Client: My target is a contact-dependent growth inhibition system immunity protein from Priestia: MLEGKFERLRNFLLAYFNQDMESPEGALQEYIEENSEGAISTTLAQINTFLHEDLTEQVKEQFIEDNCDLYFPALELTPVEWLKQVQAELKSTLG

My starting nanobody, numbered sequentially, is: QVQLQESGGGLVQAGGSLRLSCAASGRSFSSYVMGWFRQAPGKEREFVTAINSSGDRTNYADSVKGRFTISRDNAKNTAYLQMNSLKPEDTAVYYCAGKLFGVRMSAEYVLYWGQGTQVTVSS

Consultant: Nothing here is measured; all structures and effects on binding are predictions.

Client: Does the Arg57Lys, Gly102Lys mutant bind more tightly than the starting design?

Consultant: No, less tightly, the model predicts. Binder Arg57 in CDR2 only grazes target Gln29, and Gly102 in CDR3 brushes target Glu25 and Glu89. Lysine might seem suited to those acids, but the mutant has no reliable pose, and either edit could be responsible.

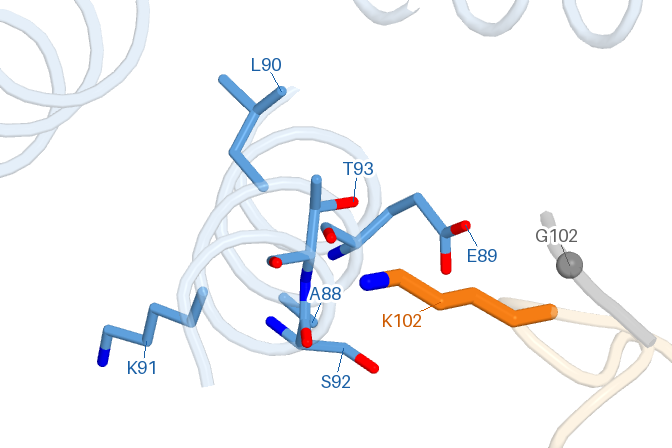
Gly102Lys overlaid on the earlier pose near target Glu89, with the old side chain gray, the new orange and target residues blue. Each close-up shows one of several predicted models, with close polar atoms joined by dashes; the description keeps to bonds found in a majority of the models.

Client: Is Arg27Gln with Phe101Met going to bind worse?

Consultant: Yes, worse, as modelled. Arg27 in CDR1 hydrogen-bonds through its backbone to target Glu76. Phe101 in CDR3 nestles against the target's helical Pro24, Glu25, Leu28, Gln85, Val86 and Glu89. The mutant's placement is uncertain, perhaps because flexible methionine replaces a broad ring poorly.

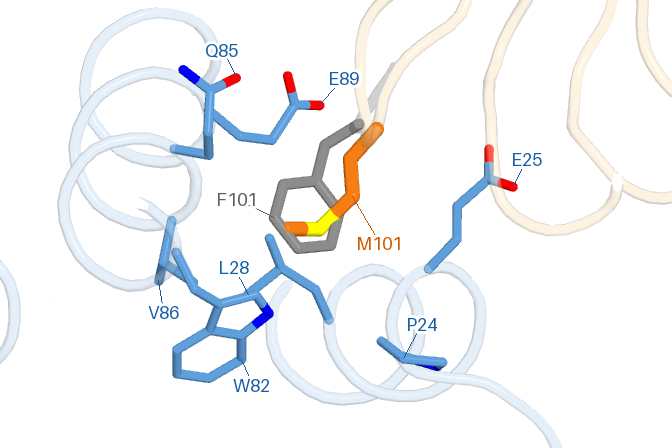
Phe101Met overlaid on the earlier pose by target Leu28 and Val86.

Client: Does Phe101Ile alone reduce the hold?

Consultant: Yes, the predicted hold is reduced, and no dependable pose emerges. Isoleucine is hydrophobic too, so the site probably needs the ring's size and flatness.

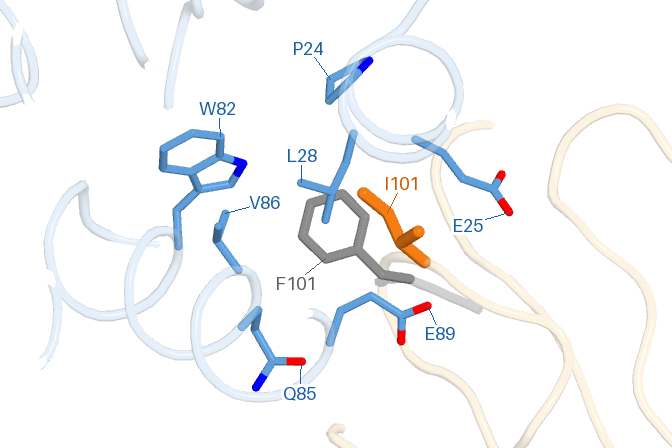
Phe101Ile overlaid on the earlier pose by target Pro24 and Leu28.

Client: Does Ser28Ile with Phe101Asn bind more tightly?

Consultant: No, it is expected to bind less tightly. Ser28 in CDR1 rests against target Leu75 and Glu76, hydrogen-bonding to the latter. Isoleucine lacks its hydroxyl, and asparagine puts a polar amide in the ring's place. Either could explain the unsettled pose.

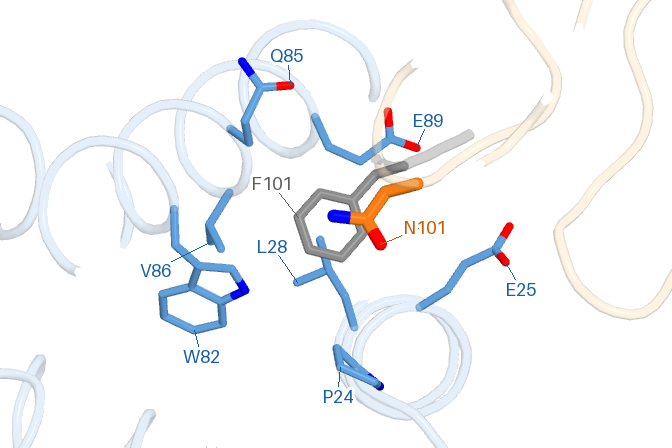
Phe101Asn overlaid on the earlier pose by target Gln85 and Val86.

Client: Is Arg27Lys with Val33Ala going to bind worse?

Consultant: No, better, by prediction, making it the best design so far. Lys27 keeps the backbone bond to target Glu76, while Ala33 in CDR1 gives up valine's faint touch on target Glu25. Binder Leu100 gains a backbone hydrogen bond to target Gln85, which may help, though neither edit can be credited separately.

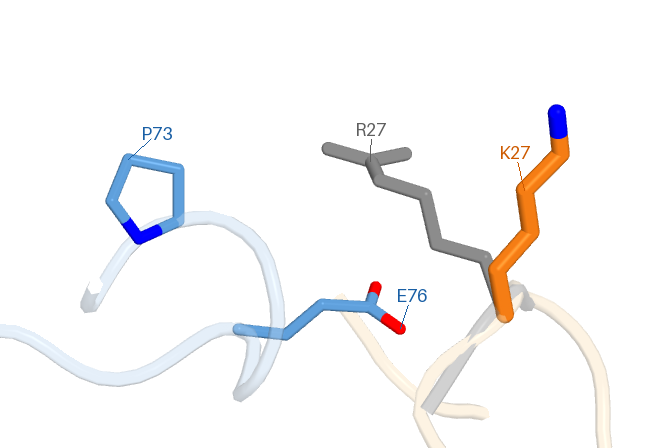
Arg27Lys beside target Pro73 and Glu76.

Client: Does adding Ser31Thr weaken the hold?

Consultant: Yes, the computed hold is weaker. Ser31 in CDR1 only skims target Leu75, yet one extra methyl leaves the pose in doubt. The contacts don't explain why.

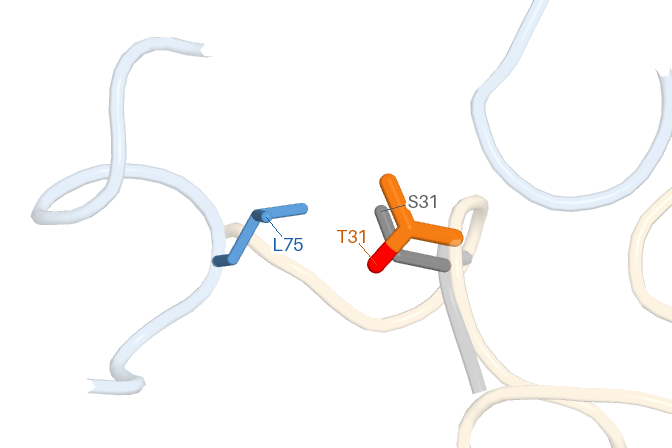
Ser31Thr beside target Leu75.

Client: Does Gly102Ser bind more tightly than the best design so far?

Consultant: Yes, more tightly in the model, so it is carried forward. Where glycine merely brushed target Glu89, serine hydrogen-bonds to it through both backbone and hydroxyl. Binder Arg104 gains a salt bridge to that glutamate and a hydrogen bond to target Thr93, and binder Leu100 shifts its packing from target Trp82 to Leu77. Binder Ser53's backbone bond and Arg57's salt bridge to target Glu25 disappear, so anchoring Glu89 apparently matters more.

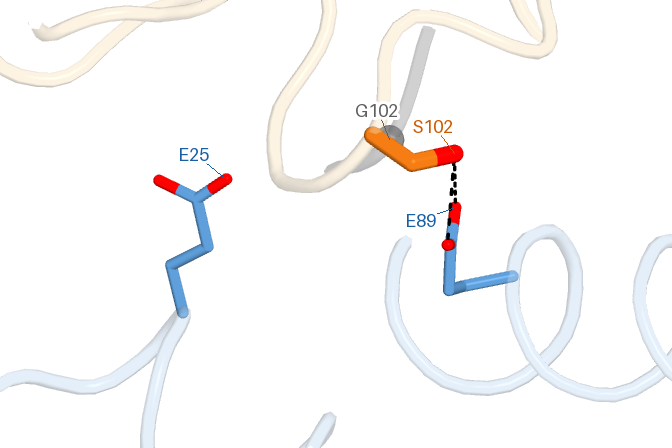
Gly102Ser with target Glu25 and Glu89.

Client: Is Lys99Ser with Leu100Val going to bind worse?

Consultant: Yes, far worse is the prediction, with no trustworthy pose. In CDR3, Lys99 forms a salt bridge with target Glu89, and Leu100 lies against target Leu77 and Gln85. Serine removes the charge and valine shortens the reach, so both losses may contribute.

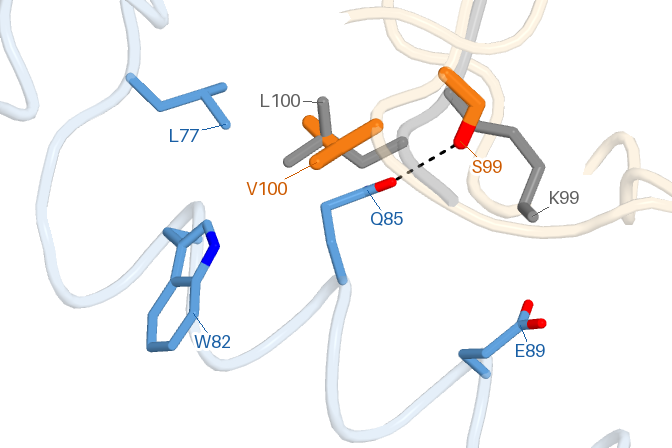
Lys99Ser and Leu100Val near target Leu77, Gln85 and Glu89.

Client: Does Ser28Met with Tyr112Phe loosen the hold?

Consultant: Yes, the modelled hold loosens. Met28 still lies against target Leu75 and Glu76 but loses serine's hydrogen bonds. Tyr112 in CDR3 bonds to the backbone of target Glu76, whereas Phe112 just grazes target Leu77. Binder Lys27's backbone bond goes too, suggesting that this target loop wants polar partners.

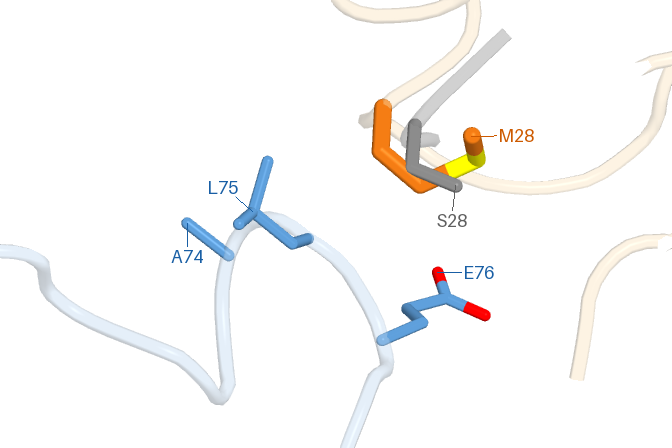
Ser28Met beside target Leu75 and Glu76.

Client: Does Ser31Gln with Phe101Val bind more tightly?

Consultant: No, much less tightly, as computed, and the model cannot settle on a pose. Glutamine enlarges a marginal contact with target Leu75, while valine probably underfills the ring's site, which here includes target Trp82.

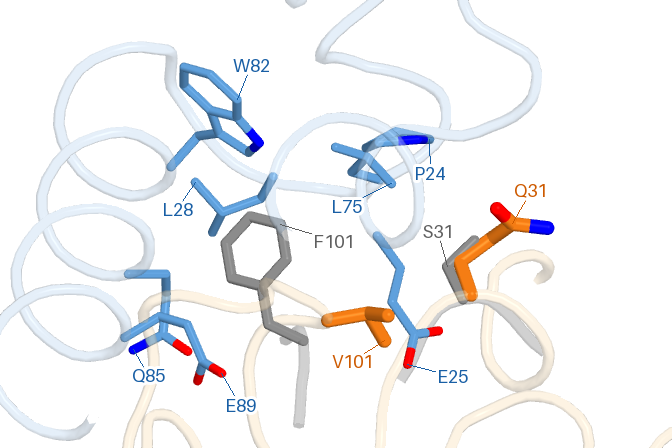
Ser31Gln and Phe101Val overlaid on the earlier pose near target Leu28, Leu75 and Trp82.

Client: Is Phe101Leu with Arg104Asn going to bind worse?

Consultant: Yes, it is predicted to be far worse, with uncertain placement. Leucine lacks the flat ring, and short, neutral asparagine cannot reproduce Arg104's salt bridge to target Glu89. Arginine's hydrogen bonds to target Ser92 and Thr93 are also at stake.

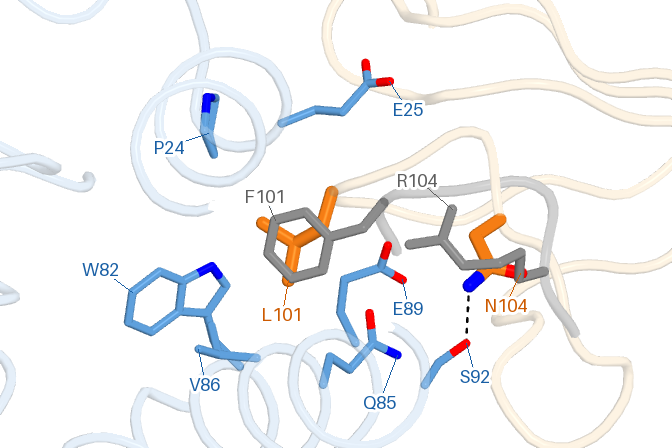
Phe101Leu and Arg104Asn near target Val86, Glu89 and Ser92.

Client: Does Ser31Thr with Leu100Phe reduce the hold?

Consultant: Yes, the expected hold drops sharply, leaving no convincing pose. A ring may crowd the space leucine fills by target Leu77 and Gln85, but Ser31Thr already hurts alone, so phenylalanine's share is unclear.

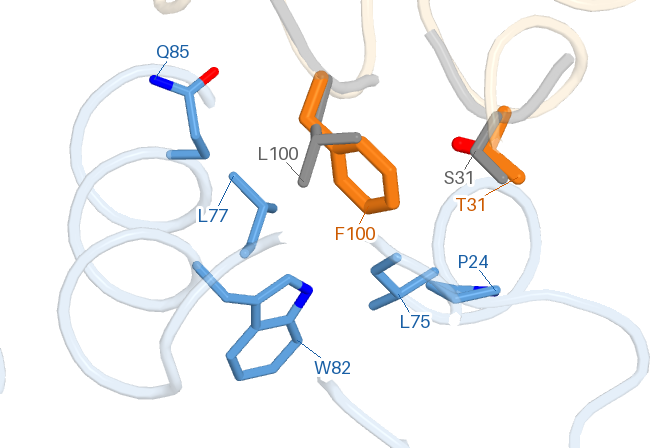
Ser31Thr and Leu100Phe near target Leu75, Leu77 and Gln85.

Client: Does Ser28Gly with Ser102Arg bind more tightly?

Consultant: No, far less tightly by prediction, and its position is unresolved. The edits remove hydroxyls that bond to target Glu76 and Glu89, respectively. Arginine offers a complementary charge but may be too long here.

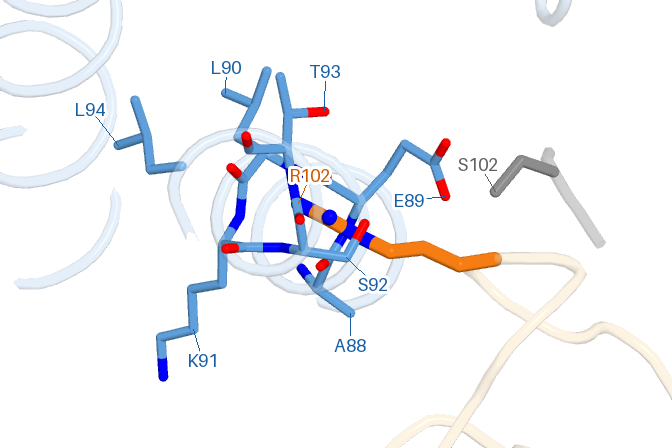
Ser102Arg overlaid on the earlier pose near target Glu89 and Thr93.

Client: Is Ser102Lys with Tyr109Ile going to bind worse?

Consultant: Yes, much worse in the model, without a credible pose. Tyr109 in CDR3 leans on target Ala88 and bonds through its backbone to target Gln85. Lysine replaces the serine gripping target Glu89. Every mutant with a long basic residue at 102 has fared poorly, though always alongside another edit.

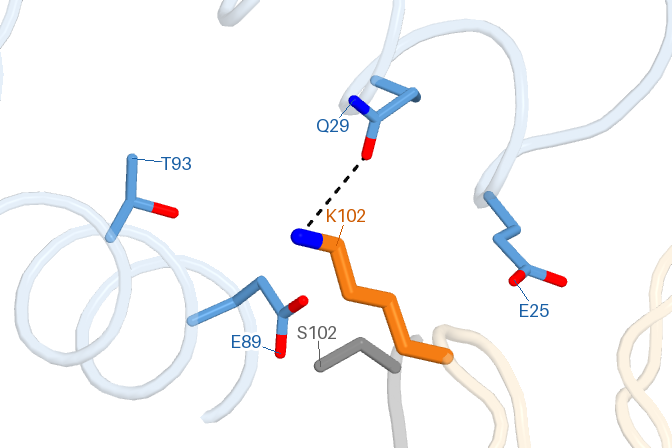
Ser102Lys near target Glu25 and Glu89.

Client: Does Ala33Val with Tyr109Asp reduce the hold?

Consultant: No, the predicted hold becomes firmer, giving a new best design so far. The restored Val33 makes no lasting target contact. Asp109 keeps both the backbone bond to target Gln85 and the contact with Ala88, so the ring seems dispensable. Its charge might suit nearby target Lys91, but no salt bridge appears, and the contacts leave the gain unexplained.

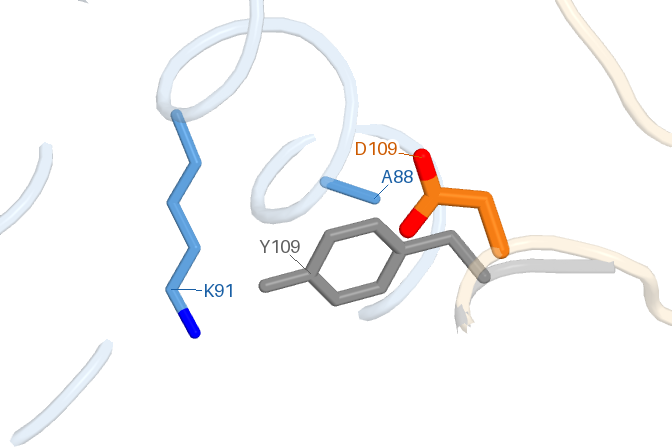
Tyr109Asp beside target Ala88 and Lys91.

Client: Does Ser106Arg with Leu111Ala bind more tightly?

Consultant: Yes, more tightly, as computed, and both CDR3 edits are kept. Arg106 grazes target Lys91, where serine had no steady contact. Ala111 only brushes target Leu77 and Gln85, which leucine pressed against. Meanwhile binder Tyr32 settles onto target Leu77, and Ser102 regains a backbone bond to target Glu89. The smaller side chain may let the loops seat better, though its effect isn't isolated.

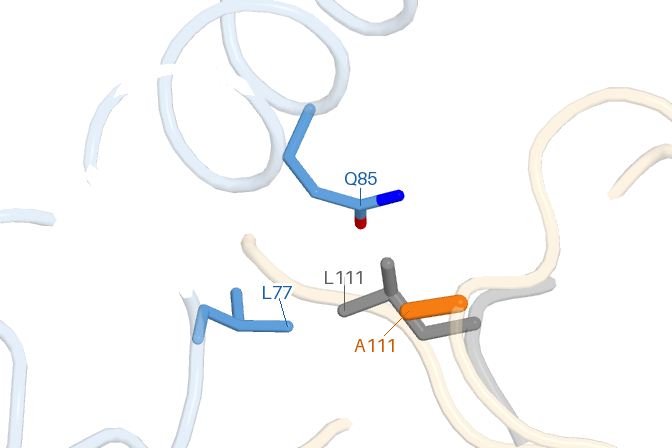
Leu111Ala beside target Leu77 and Gln85.

Client: Is Phe101Pro going to bind worse?

Consultant: Yes, far worse, the model predicts, and it offers no firm pose. Proline removes the aromatic surface facing target Leu28 and Val86, and may also distort CDR3's backbone.

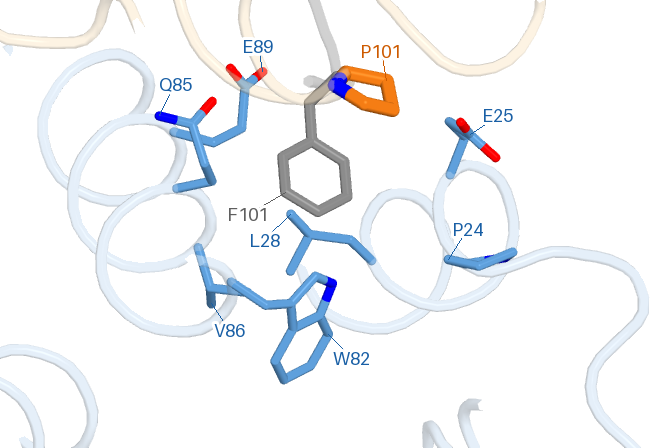
Phe101Pro overlaid on the earlier pose by target Leu28 and Val86.

Client: Does Asp109Val with Ala111His weaken the hold?

Consultant: Yes, the modelled hold weakens. Val109 preserves the contacts with target Gln85 and Ala88. His111 presses against target Leu77 and Glu81, but binder Tyr32 and Tyr112 lose their packing on Leu77. Histidine may displace them, although losing aspartate's charge could also matter.

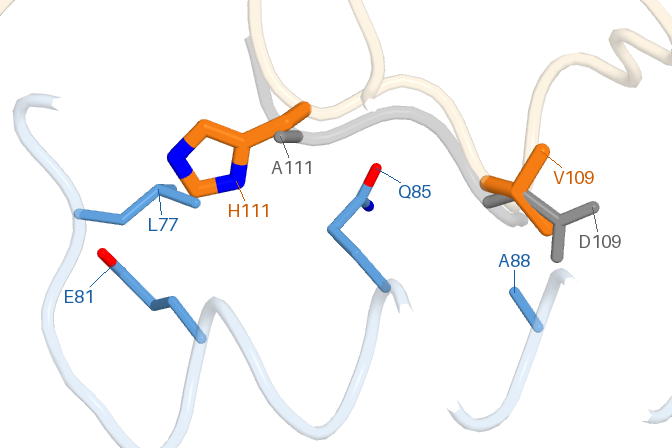
Asp109Val and Ala111His near target Leu77, Glu81, Gln85 and Ala88.

Client: Which design is best overall?

Consultant: The one carrying Arg27Lys, Gly102Ser, Ser106Arg, Tyr109Asp and Leu111Ala. It is predicted to bind far better than the start, with a confidently modelled interface.

Its sequence is: QVQLQESGGGLVQAGGSLRLSCAASGKSFSSYVMGWFRQAPGKEREFVTAINSSGDRTNYADSVKGRFTISRDNAKNTAYLQMNSLKPEDTAVYYCAGKLFSVRMRAEDVAYWGQGTQVTVSS

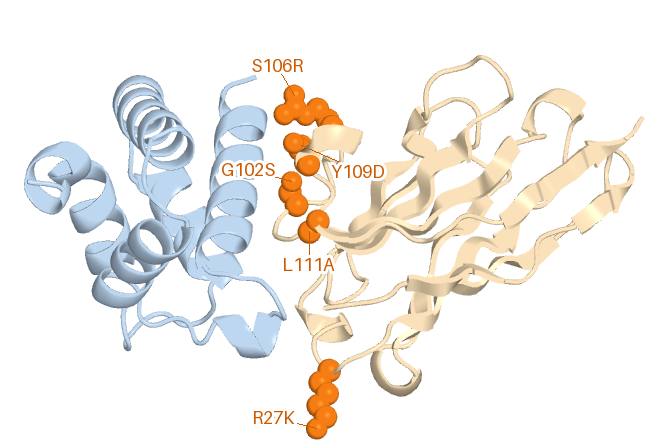
The final complex, with the target pale blue, the binder pale orange and changed side chains as orange spheres.

Client: What does this target want from a binder?

Consultant: The predictions favor phenylalanine at binder position 101, against target Leu28, Gln85 and Val86, with Leu100 beside it on target Leu77. Around target Glu89 they favor positive Lys99 and Arg104 plus a small hydrogen-bonding serine at 102. For the target's Leu75 to Leu77 stretch, they favor the hydroxyl-bearing Ser28, Tyr32 and Tyr112. Binder positions 27 and 109 bond through their backbones and tolerate some variation.

They disfavor replacing the ring at 101 or enlarging Ser31. Less certainly, because those edits come paired, they argue against long basic residues at 102, bulk at 111, and removing the hydroxyls and charges that meet target Glu76 and Glu89.